# A nanobody against an actinomycete antitoxin

A lone tryptophan sits on a helix of the target, an antitoxin from Actinomycetes, and all three CDR loops of the starting nanobody touch it. From there the site runs along a second helix and into an extended loop. Every structure and binding outcome here is a prediction from a modelled interface, and none is measured.

Target: MTISASEARSRFFPLIQQVNDDHVPVRISSKGGDAILMSAEDYDSWQETIYLLRSPANARRLMEAVARDRAGTSEVVKTMDELESLAGDV

Starting nanobody: QVQLVETGGGLVQAGGSLRLSCAASGSIFGIVLIGWFRQAPGKEREFVATIVWIEGNTYYADSVKGRFTISRDNGKNMVYLQMHSLKPEDTAIYYCAAVKNVLGRPPRLLYYWGQGTQVTVSS

Modelled complex:
């Protein structure tokens, strides 16, 4: 969803509640550039996943899990706990 | 919600080169990596190469290291697999896949797959 900076200003507190409730980021457009409003919890989760993939062992284990996903399935749901359990020593 | 379209497959002589492209569209916010996988007839699907979305770290299967290069076009949602020194054993359907962090509680990963592109390497 994309809204103007003026609209974002007028709706600021409802927008904070909205992104925390539905977990859908909002793009805010302006002459000075665009911004993304998202819940801090969702941002932190996304950053944690990327950080875990700095480890070659974690990346390898994730790729092995993805490769085992059946051809023709469009989605496989994994929790962060499942990803952590795939992480190896070293 | 994420659509992936592979292009660039074809028939090539051993020792030749191909470049595969993967175009990502749809709800792409939250992607953590995009990777290439391949499946030869009668074999299990195997990992080929991946690039981490934001930081750009790359990882390769041992069988392709030094011959294949994965890259991303900044500003576009395009990922490329440059293949050199192709061998008959590289013959497979090549699939692009995206791993996305599904925002919300609990946080989860979803996998999205393209339909694949055939690469055939003749001797």
């Amino acid at each position: 969803m994309t809204i103007s900076a003026s609209e974002a200003r007028s709706r600021f507190f409802p927008l904070i509640q909205q992104v925390n409730d539905d977990h859908v980021p909002v793009r805010i457009s302006s002459k000075g550039g665009d911004a993304i409003l998202m819940s801090a919890e969702d941002y932190d989760s996304w950053q944690e996943t990327i950080y875990l993939l700095r480890s070659p062992a974690n990346a390898r284990r994730l790729m092995e899990a993805v490769a085992r996903d059946r051809a023709g399935t469009s989605e496989v749901v994994k929790t962060m706990d499942e990803l952590e359990s795939l992480a190896g020593d070293v | 919600q994420v659509q992936l379209v592979e292009t660039g497959g074809g028939l090539v002589q051993a020792g030749g080169s191909l470049r595969l492209s993967c175009a990502a569209s749809g709800s792409i916010f939250g992607i953590v990596l995009i990777g290439w996988f391949r499946q030869a007839p009668g074999k299990e699907r195997e990992f080929v190469a991946t690039i981490v979305w934001i930081e750009g770290n790359t990882y390769y299967a041992d069988s392709v290291k030094g011959r294949f290069t994965i890259s991303r076009d900044n500003g576009k949602n395009m990922v490329y697999l440059q293949m050199h020194s192709l061998k008959p054993e590289d013959t497979a359907i090549y699939y692009c896949a995206a791993v996305k962090n599904v925002l919300g509680r609990p946080p989860r990963l979803l996998y999205y797959w393209g339909q694949g592109t055939q690469v055939t390497v003749s001797s």

Numbering is sequential along each chain, with no antibody scheme. The tryptophan is target Trp46. The binder's framework covers target Met63 and Val66, and CDR3 follows target Glu75 to Met80. Each mutant is compared with the parent sequence, meaning the best design so far.

## 1. N101T+L110F+Y111F

For N101T+L110F+Y111F, predicted affinity falls, so the starting design stays. Binder Thr101 hardly reaches target Trp46 and Thr49, losing asparagine's hydrogen bond to the latter, and binder Gly104 loses its backbone bond to target Asp42. Both phenylalanines keep the old packing and Phe111 adds backbone bonds, apparently without repaying those losses.

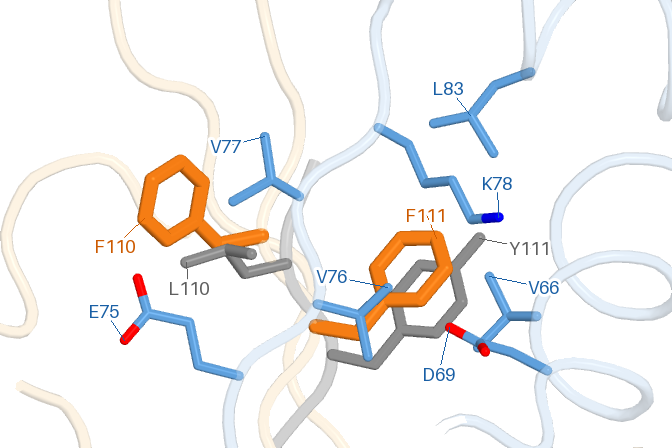
Y111F and L110F near target Val66, Glu75 and Val77, with old side chains gray, new ones orange and target residues blue. Each close-up shows one of several predicted models, with close polar atoms joined by dashes; the text counts only contacts that most of the models share.

## 2. F29M+L103F

The binding outlook for F29M+L103F is likely positive, and it becomes the parent sequence. In CDR3, Phe103 keeps leucine's contacts with target Pro25 and Asp42 and adds Met38 and Trp46. In CDR1, Met29 touches the same residues as its predecessor. The ring at 103 plausibly fills this largely nonpolar patch better, though neither change is tested alone.

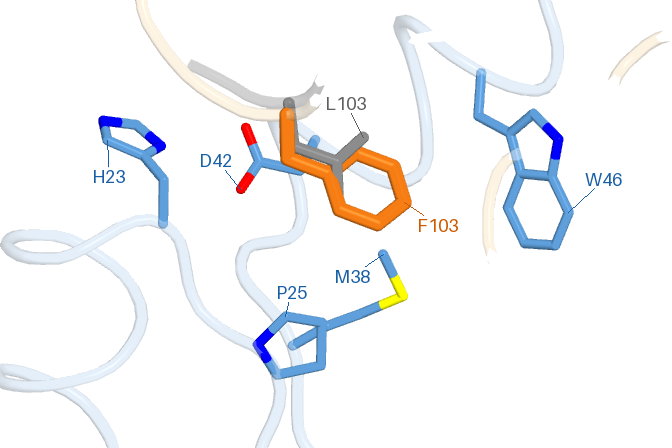
L103F among target Pro25, Met38, Asp42 and Trp46.

## 3. L109F+Y112W

Carrying L109F+Y112W, the binder is predicted to bind far more weakly than the parent sequence. Its Phe109 meets target Thr49 and Leu83 but gives up backbone pairing with Lys78, while its Trp112 loses tyrosine's packing against target Glu75. CDR1's backbone bonds to target Trp46 also go. The larger rings may unseat CDR3.

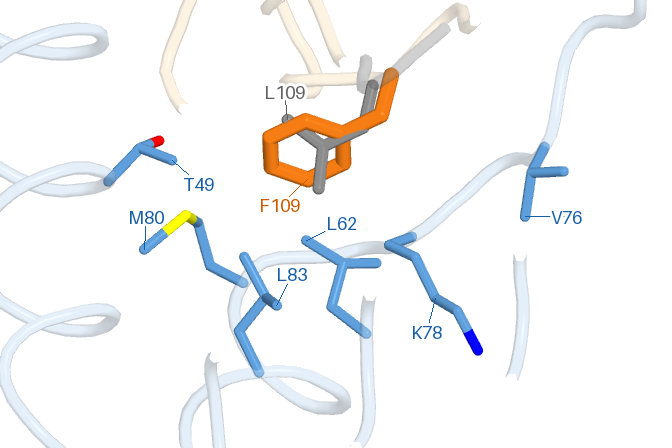
L109F near target Thr49, Lys78 and Leu83.

## 4. V52W+N101H+L109I+Y111H

For V52W+N101H+L109I+Y111H, predicted affinity rises, and all four changes carry forward. In CDR2, valine touches only target Leu53, whereas Trp52 also bonds to its backbone and covers target Pro56 and Ala59. Binder His101 keeps hydrogen bonds to target Ser45 and Thr49 and now packs against both. These gains may outweigh the backbone pairing lost at binder 109 and 111, but the credit cannot be divided.

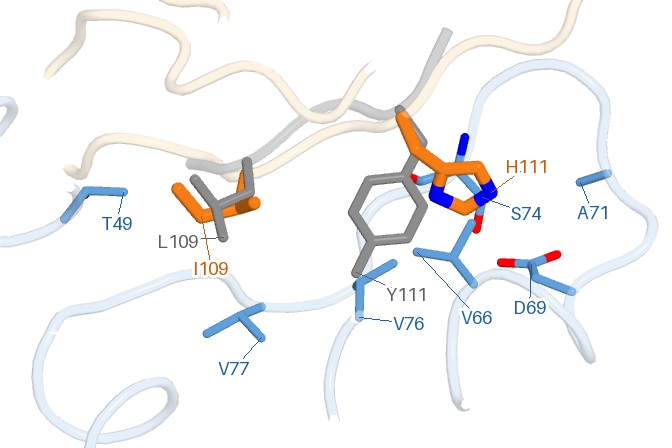
Y111H and L109I near target Thr49, Val66, Asp69 and Val76.

## 5. L33N+I54V+Y59H+G104Q

The predicted binding outlook for L33N+I54V+Y59H+G104Q is strongly negative. In CDR1, Asn33 gives up leucine's packing against target Leu53 and Met63. In CDR2, Val54 only grazes target Ile50 and His59 leaves target Arg60. Binder Gln104 finds no lasting partner. Thinner nonpolar packing across the helices is the probable cost.

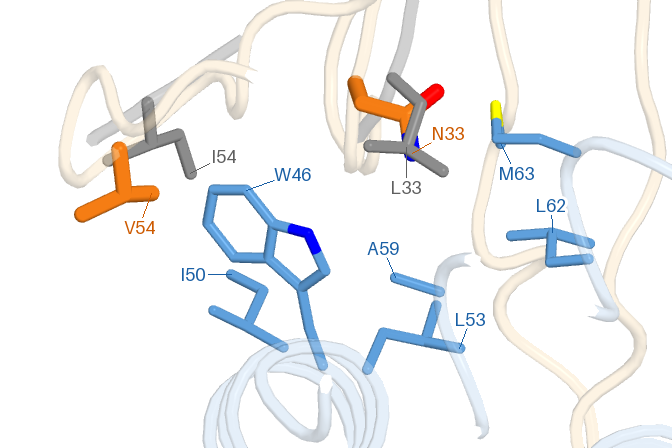
L33N and I54V near target Ile50, Leu53 and Met63.

## 6. H101L+Y112D

With H101L+Y112D, the modelled interaction is far weaker than that of the parent sequence. Binder Leu101 still lies against target Trp46 but cannot hydrogen-bond to the Ser45 and Thr49 hydroxyls, which probably matters. Binder Met29 also loses its packing. Binder position 112 has no stable contact either way.

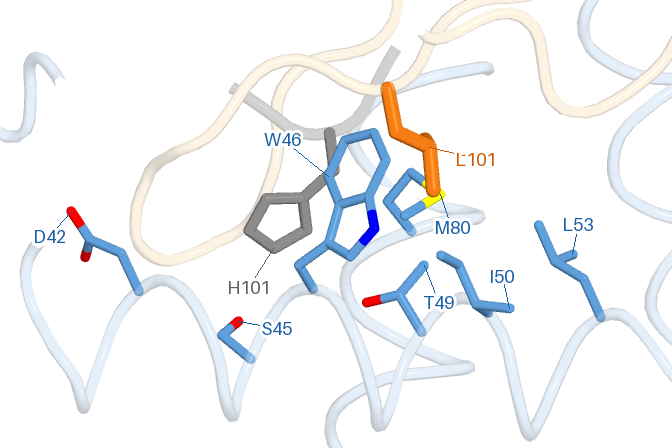
H101L beside target Ser45, Trp46 and Thr49.

## 7. V99L+R105M+R108V

For V99L+R105M+R108V, all in CDR3, computed affinity falls. Leu99 packs more closely against target Leu62 and Met63, and binder position 108 remains peripheral. Met105 still touches target His23 and Glu41 but has no charge to pair with the glutamate, so the lost salt bridge is the likeliest explanation.

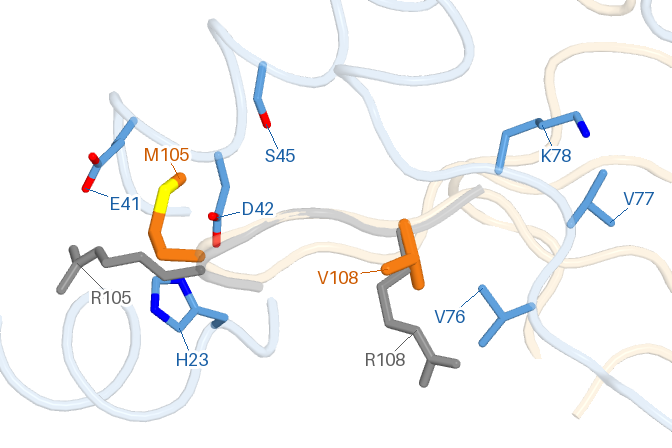
R105M and R108V near target His23, Glu41 and Lys78.

## 8. L33H+Y59Q

The expected effect of L33H+Y59Q on binding is strongly negative. Binder His33 retains contact with target Leu53 and Met63, and binder position 59 trades target Arg60 for Pro56. The contacts do not explain so large a drop, although burying a polar ring among nonpolar side chains could contribute.

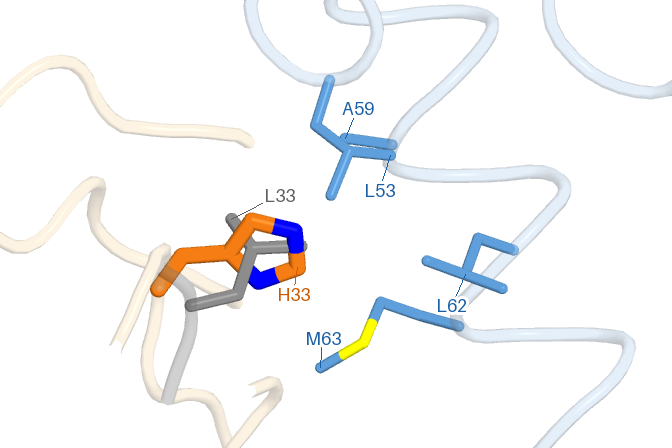
L33H among target Leu53, Ala59, Leu62 and Met63.

## 9. G104L+P107E+I109L

Carrying G104L+P107E+I109L, the binder is predicted to hold the target far more weakly. Its Leu109 recovers backbone pairing with the target's extended loop, and its Leu104 reaches target Val24. Binder Glu107 gains bonds to target Ser45 and Met80 but sits close to Asp42. Charge repulsion, or reshaping CDR3 by removing a glycine and a proline, may outweigh the gains.

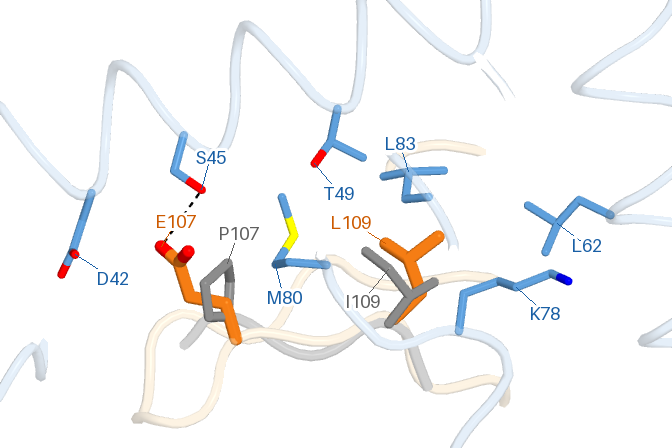
I109L and P107E near target Asp42, Ser45, Lys78 and Met80.

## 10. M29F+W52L+H101L+I109L

For M29F+W52L+H101L+I109L, predicted affinity falls. Binder Leu52 loses target Pro56, Ala59 and the bond to the Leu53 backbone, while binder Leu101 again forfeits the hydroxyl bonds. Phe29 adds target Ile36 and Leu109 pairs with target Lys78, but these seem not to replace rings that both pack and hydrogen-bond.

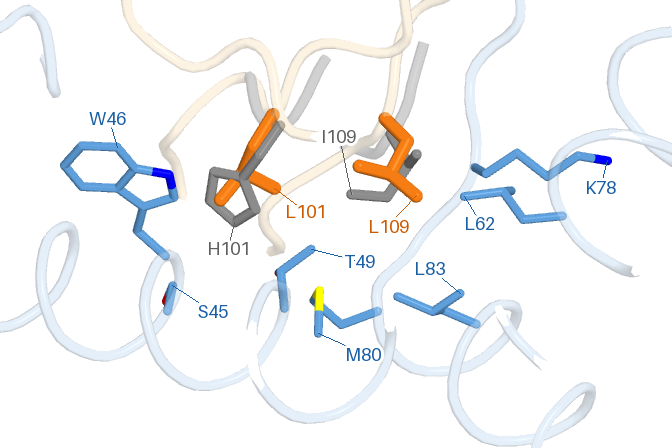
I109L and H101L near target Trp46, Thr49, Leu62 and Lys78.

## 11. G30S+L33S+G104D

The binding outlook for G30S+L33S+G104D is likely negative. In CDR1, Ser30 rests against target Trp46, which glycine only brushes, but Ser33 leaves target Leu53 and scarcely reaches Met63. Binder Asp104 has no steady partner. Underfilling the nonpolar space around binder 33 is a plausible cause.

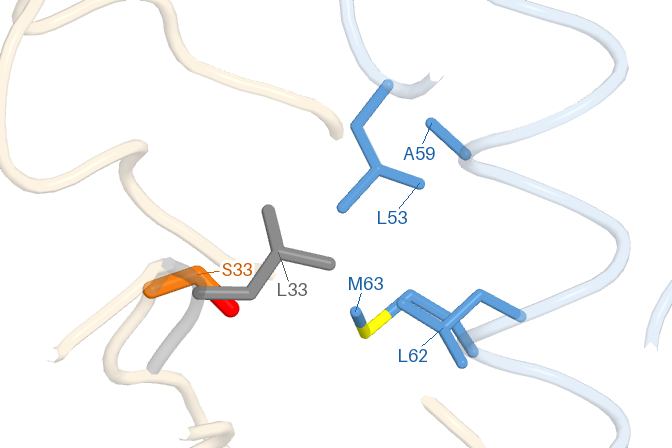
L33S facing target Leu53 and Met63.

## 12. L33F+I54P

With L33F+I54P, the modelled interaction roughly matches that of the parent sequence, which stays. Binder Phe33 keeps leucine's partners and adds target Ala59 and Leu62, and binder Pro54 still touches target Ile50. A larger nonpolar residue seems to fit at 33, though contacts lost by binder Met29 and Trp52 may cancel any benefit.

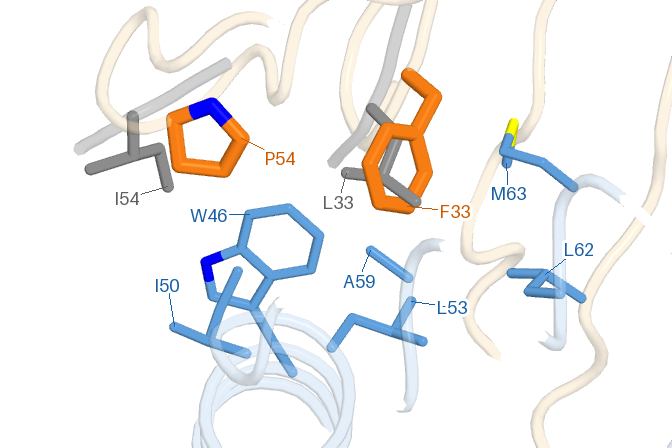
L33F and I54P near target Ile50, Leu53, Leu62 and Met63.

## 13. W52Y+F103Y

For W52Y+F103Y, predicted affinity falls sharply. Binder Tyr52 bonds to the target backbone at Leu53 and Arg54 but no longer covers Pro56 and Ala59. Binder Tyr103 loses target His23 and Trp46, and binder Met29 comes off the same patch. The added hydroxyl at 103 may fit poorly, though either change could be responsible.

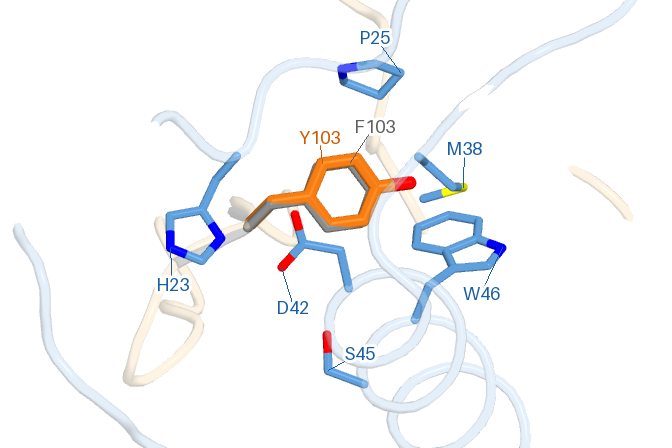
F103Y among target His23, Pro25, Met38 and Trp46.

## 14. M29F+H101L+I109L+L110Y

The predicted binding outlook for M29F+H101L+I109L+L110Y is strongly negative. On the binder, Phe29 adds target Ile36, Leu109 regains backbone pairing and Tyr110 adds target Val76. However, Leu101 lacks the bonds to target Ser45 and Thr49, and binder Trp52 loses its bond to target Leu53. This again suggests that position 101 needs a hydrogen-bonding side chain.

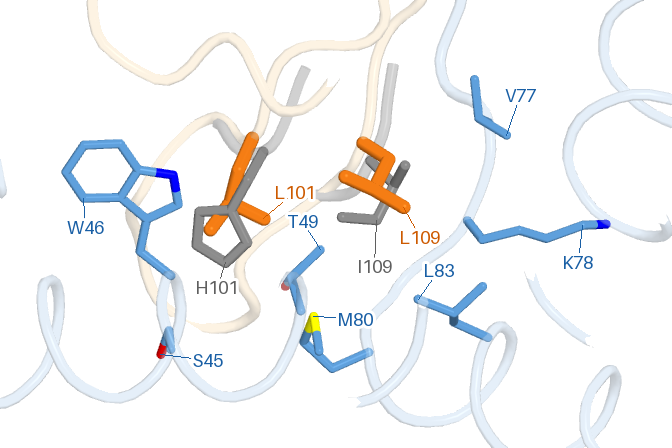
I109L and H101L near target Ser45, Thr49, Val77 and Lys78.

## 15. G30L+T50S+G104T+R108H

Carrying G30L+T50S+G104T+R108H, the binder is expected to bind far more weakly. Its Leu30 gains target Trp46 and its His108 lies along target Val77 to Thr79, while its Thr104 makes no lasting contact. Ser50 in CDR2, lacking threonine's methyl, nearly lets go of target Met63. That loss, reduced packing by binder Met29 and Val32, or strain at 104 could be responsible.

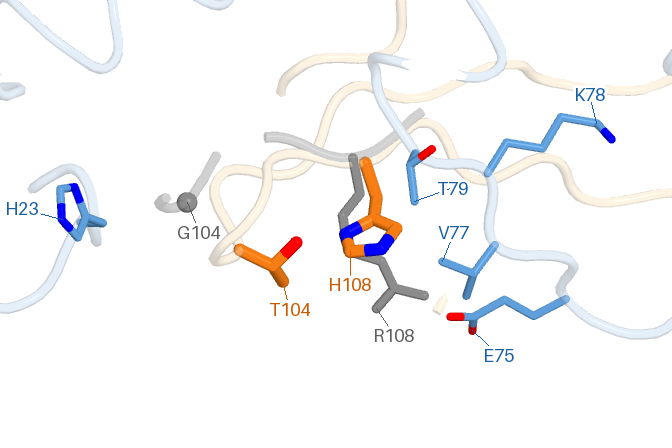
R108H and G104T near target His23, Val77, Lys78 and Thr79.

## 16. G30N+Y59L

For G30N+Y59L, predicted affinity stays about level, and the parent sequence is kept. Binder Asn30 gains target Trp46 as binder Met29 loses it, along with target Met38. Binder Leu59 touches target Pro56 as well as Arg60, and binder Tyr60 adds a backbone bond to that arginine. Gains and losses appear to balance.

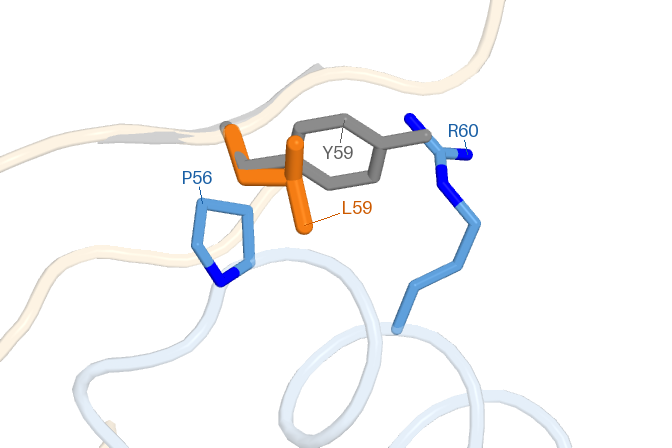
Y59L beside target Pro56 and Arg60.

## 17. G30S+Y59L+I109L

The binding outlook for G30S+Y59L+I109L is likely positive, and it becomes the parent sequence. Much as in mutant 16, binder Ser30 picks up target Trp46 while Leu59 and the Tyr60 backbone engage target Arg60. Binder 109, restored to leucine, moves from target Thr49 to Lys78 and Leu83, and framework Arg45 bonds to the target backbone at Ala67 and Asp69. Each change also appears in an earlier mutant that fails to improve, so context seems to matter.

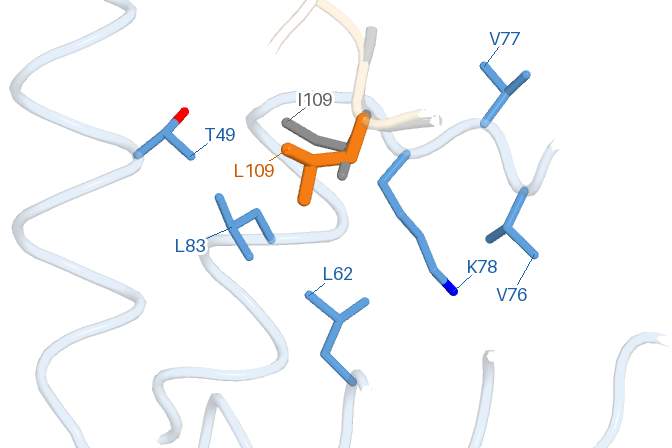
I109L near target Thr49, Lys78 and Leu83.

## 18. L33K+L59N+G104Y+Y112K

With L33K+L59N+G104Y+Y112K, the predicted interaction is far weaker than that of the parent sequence. The binder cannot be placed reliably, so its new contacts are unknown. Its former Leu33 lies against target Ala59 and Met63, where burying a lysine would probably be costly, but the other changes may contribute.

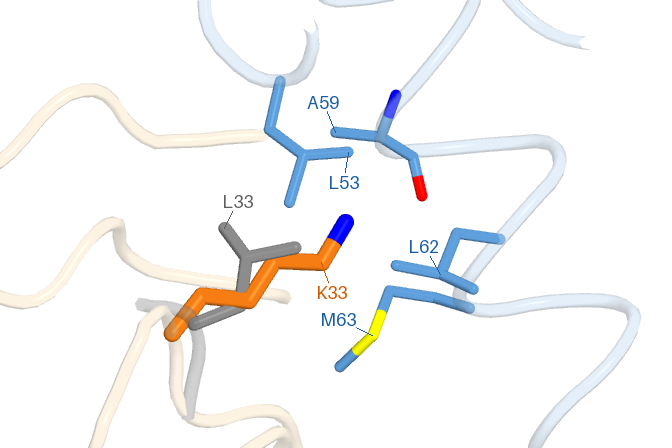
L33K near target Ala59 and Met63, with the mutant laid onto the pose of the parent sequence.

## 19. T50Y+G104A+H111R

For T50Y+G104A+H111R, predicted affinity falls. Binder Arg111 forms salt bridges with target Asp69 and Glu75, where histidine hydrogen-bonds to Asp69. Binder Tyr50 adds target Ala59, and binder Ala104 has no steady partner. These richer contacts do not explain the decline, although the missing glycine is shared with several other losing mutants.

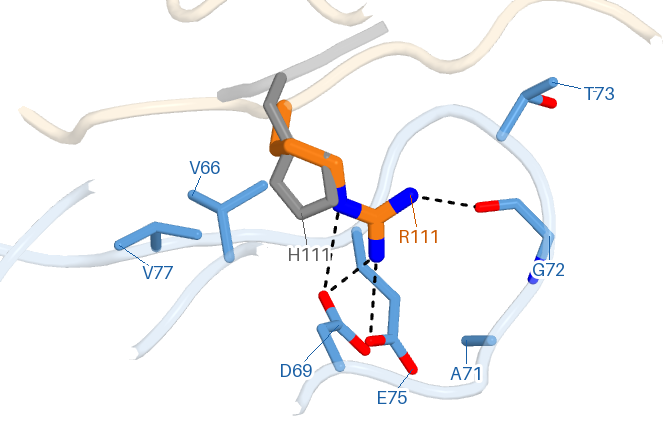
H111R near target Val66, Asp69, Gly72 and Glu75.

## The final design

Mutant 17 is the best overall, with a confidently modelled interface and far better predicted binding than the start. Its net changes are F29M+G30S+V52W+Y59L+N101H+L103F+Y111H.

Final nanobody: QVQLVETGGGLVQAGGSLRLSCAASGSIMSIVLIGWFRQAPGKEREFVATIWWIEGNTLYADSVKGRFTISRDNGKNMVYLQMHSLKPEDTAIYYCAAVKHVFGRPPRLLHYWGQGTQVTVSS

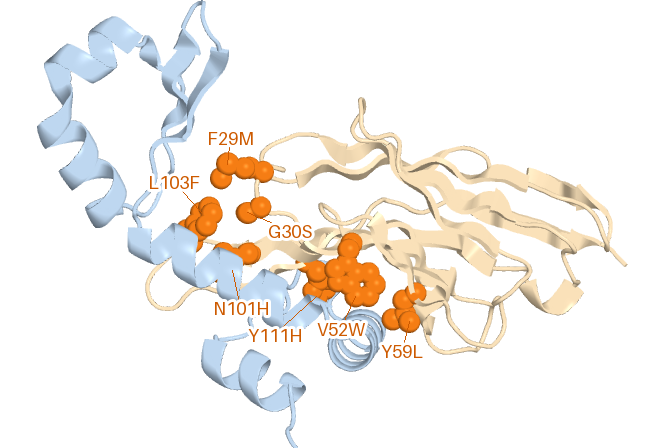
The final complex, with the target pale blue, the binder pale orange and side chains that differ from the start as orange spheres.

## What this target wants

Every mutant combines changes, so preferences at single positions are inferences. Around target Trp46, the predictions favor binder Phe103 on the nonpolar patch, His101 bonding to the neighboring hydroxyls, and Arg105 paired with target Glu41. From target Leu53 to Val66, they favor broad packing by binder Trp52, a leucine or perhaps phenylalanine at 33, and Thr50. The binder's framework Phe37, Phe47 and Trp113, and its Glu55 salt bridge to target Arg54, also contribute contacts but are never varied. Along the target's extended loop, the favored design uses binder Leu109 and His111.

The predictions disfavor polar or charged residues at binder 33, leucine at 101, and an acid at 107 close to target Asp42. Every mutant replacing binder Gly104 or Tyr112 also fares worse, although neither contacts the target much in the final design. Extra contacts alone are a poor guide, and the favored designs keep nonpolar surfaces covered while preserving the polar partnerships beside them.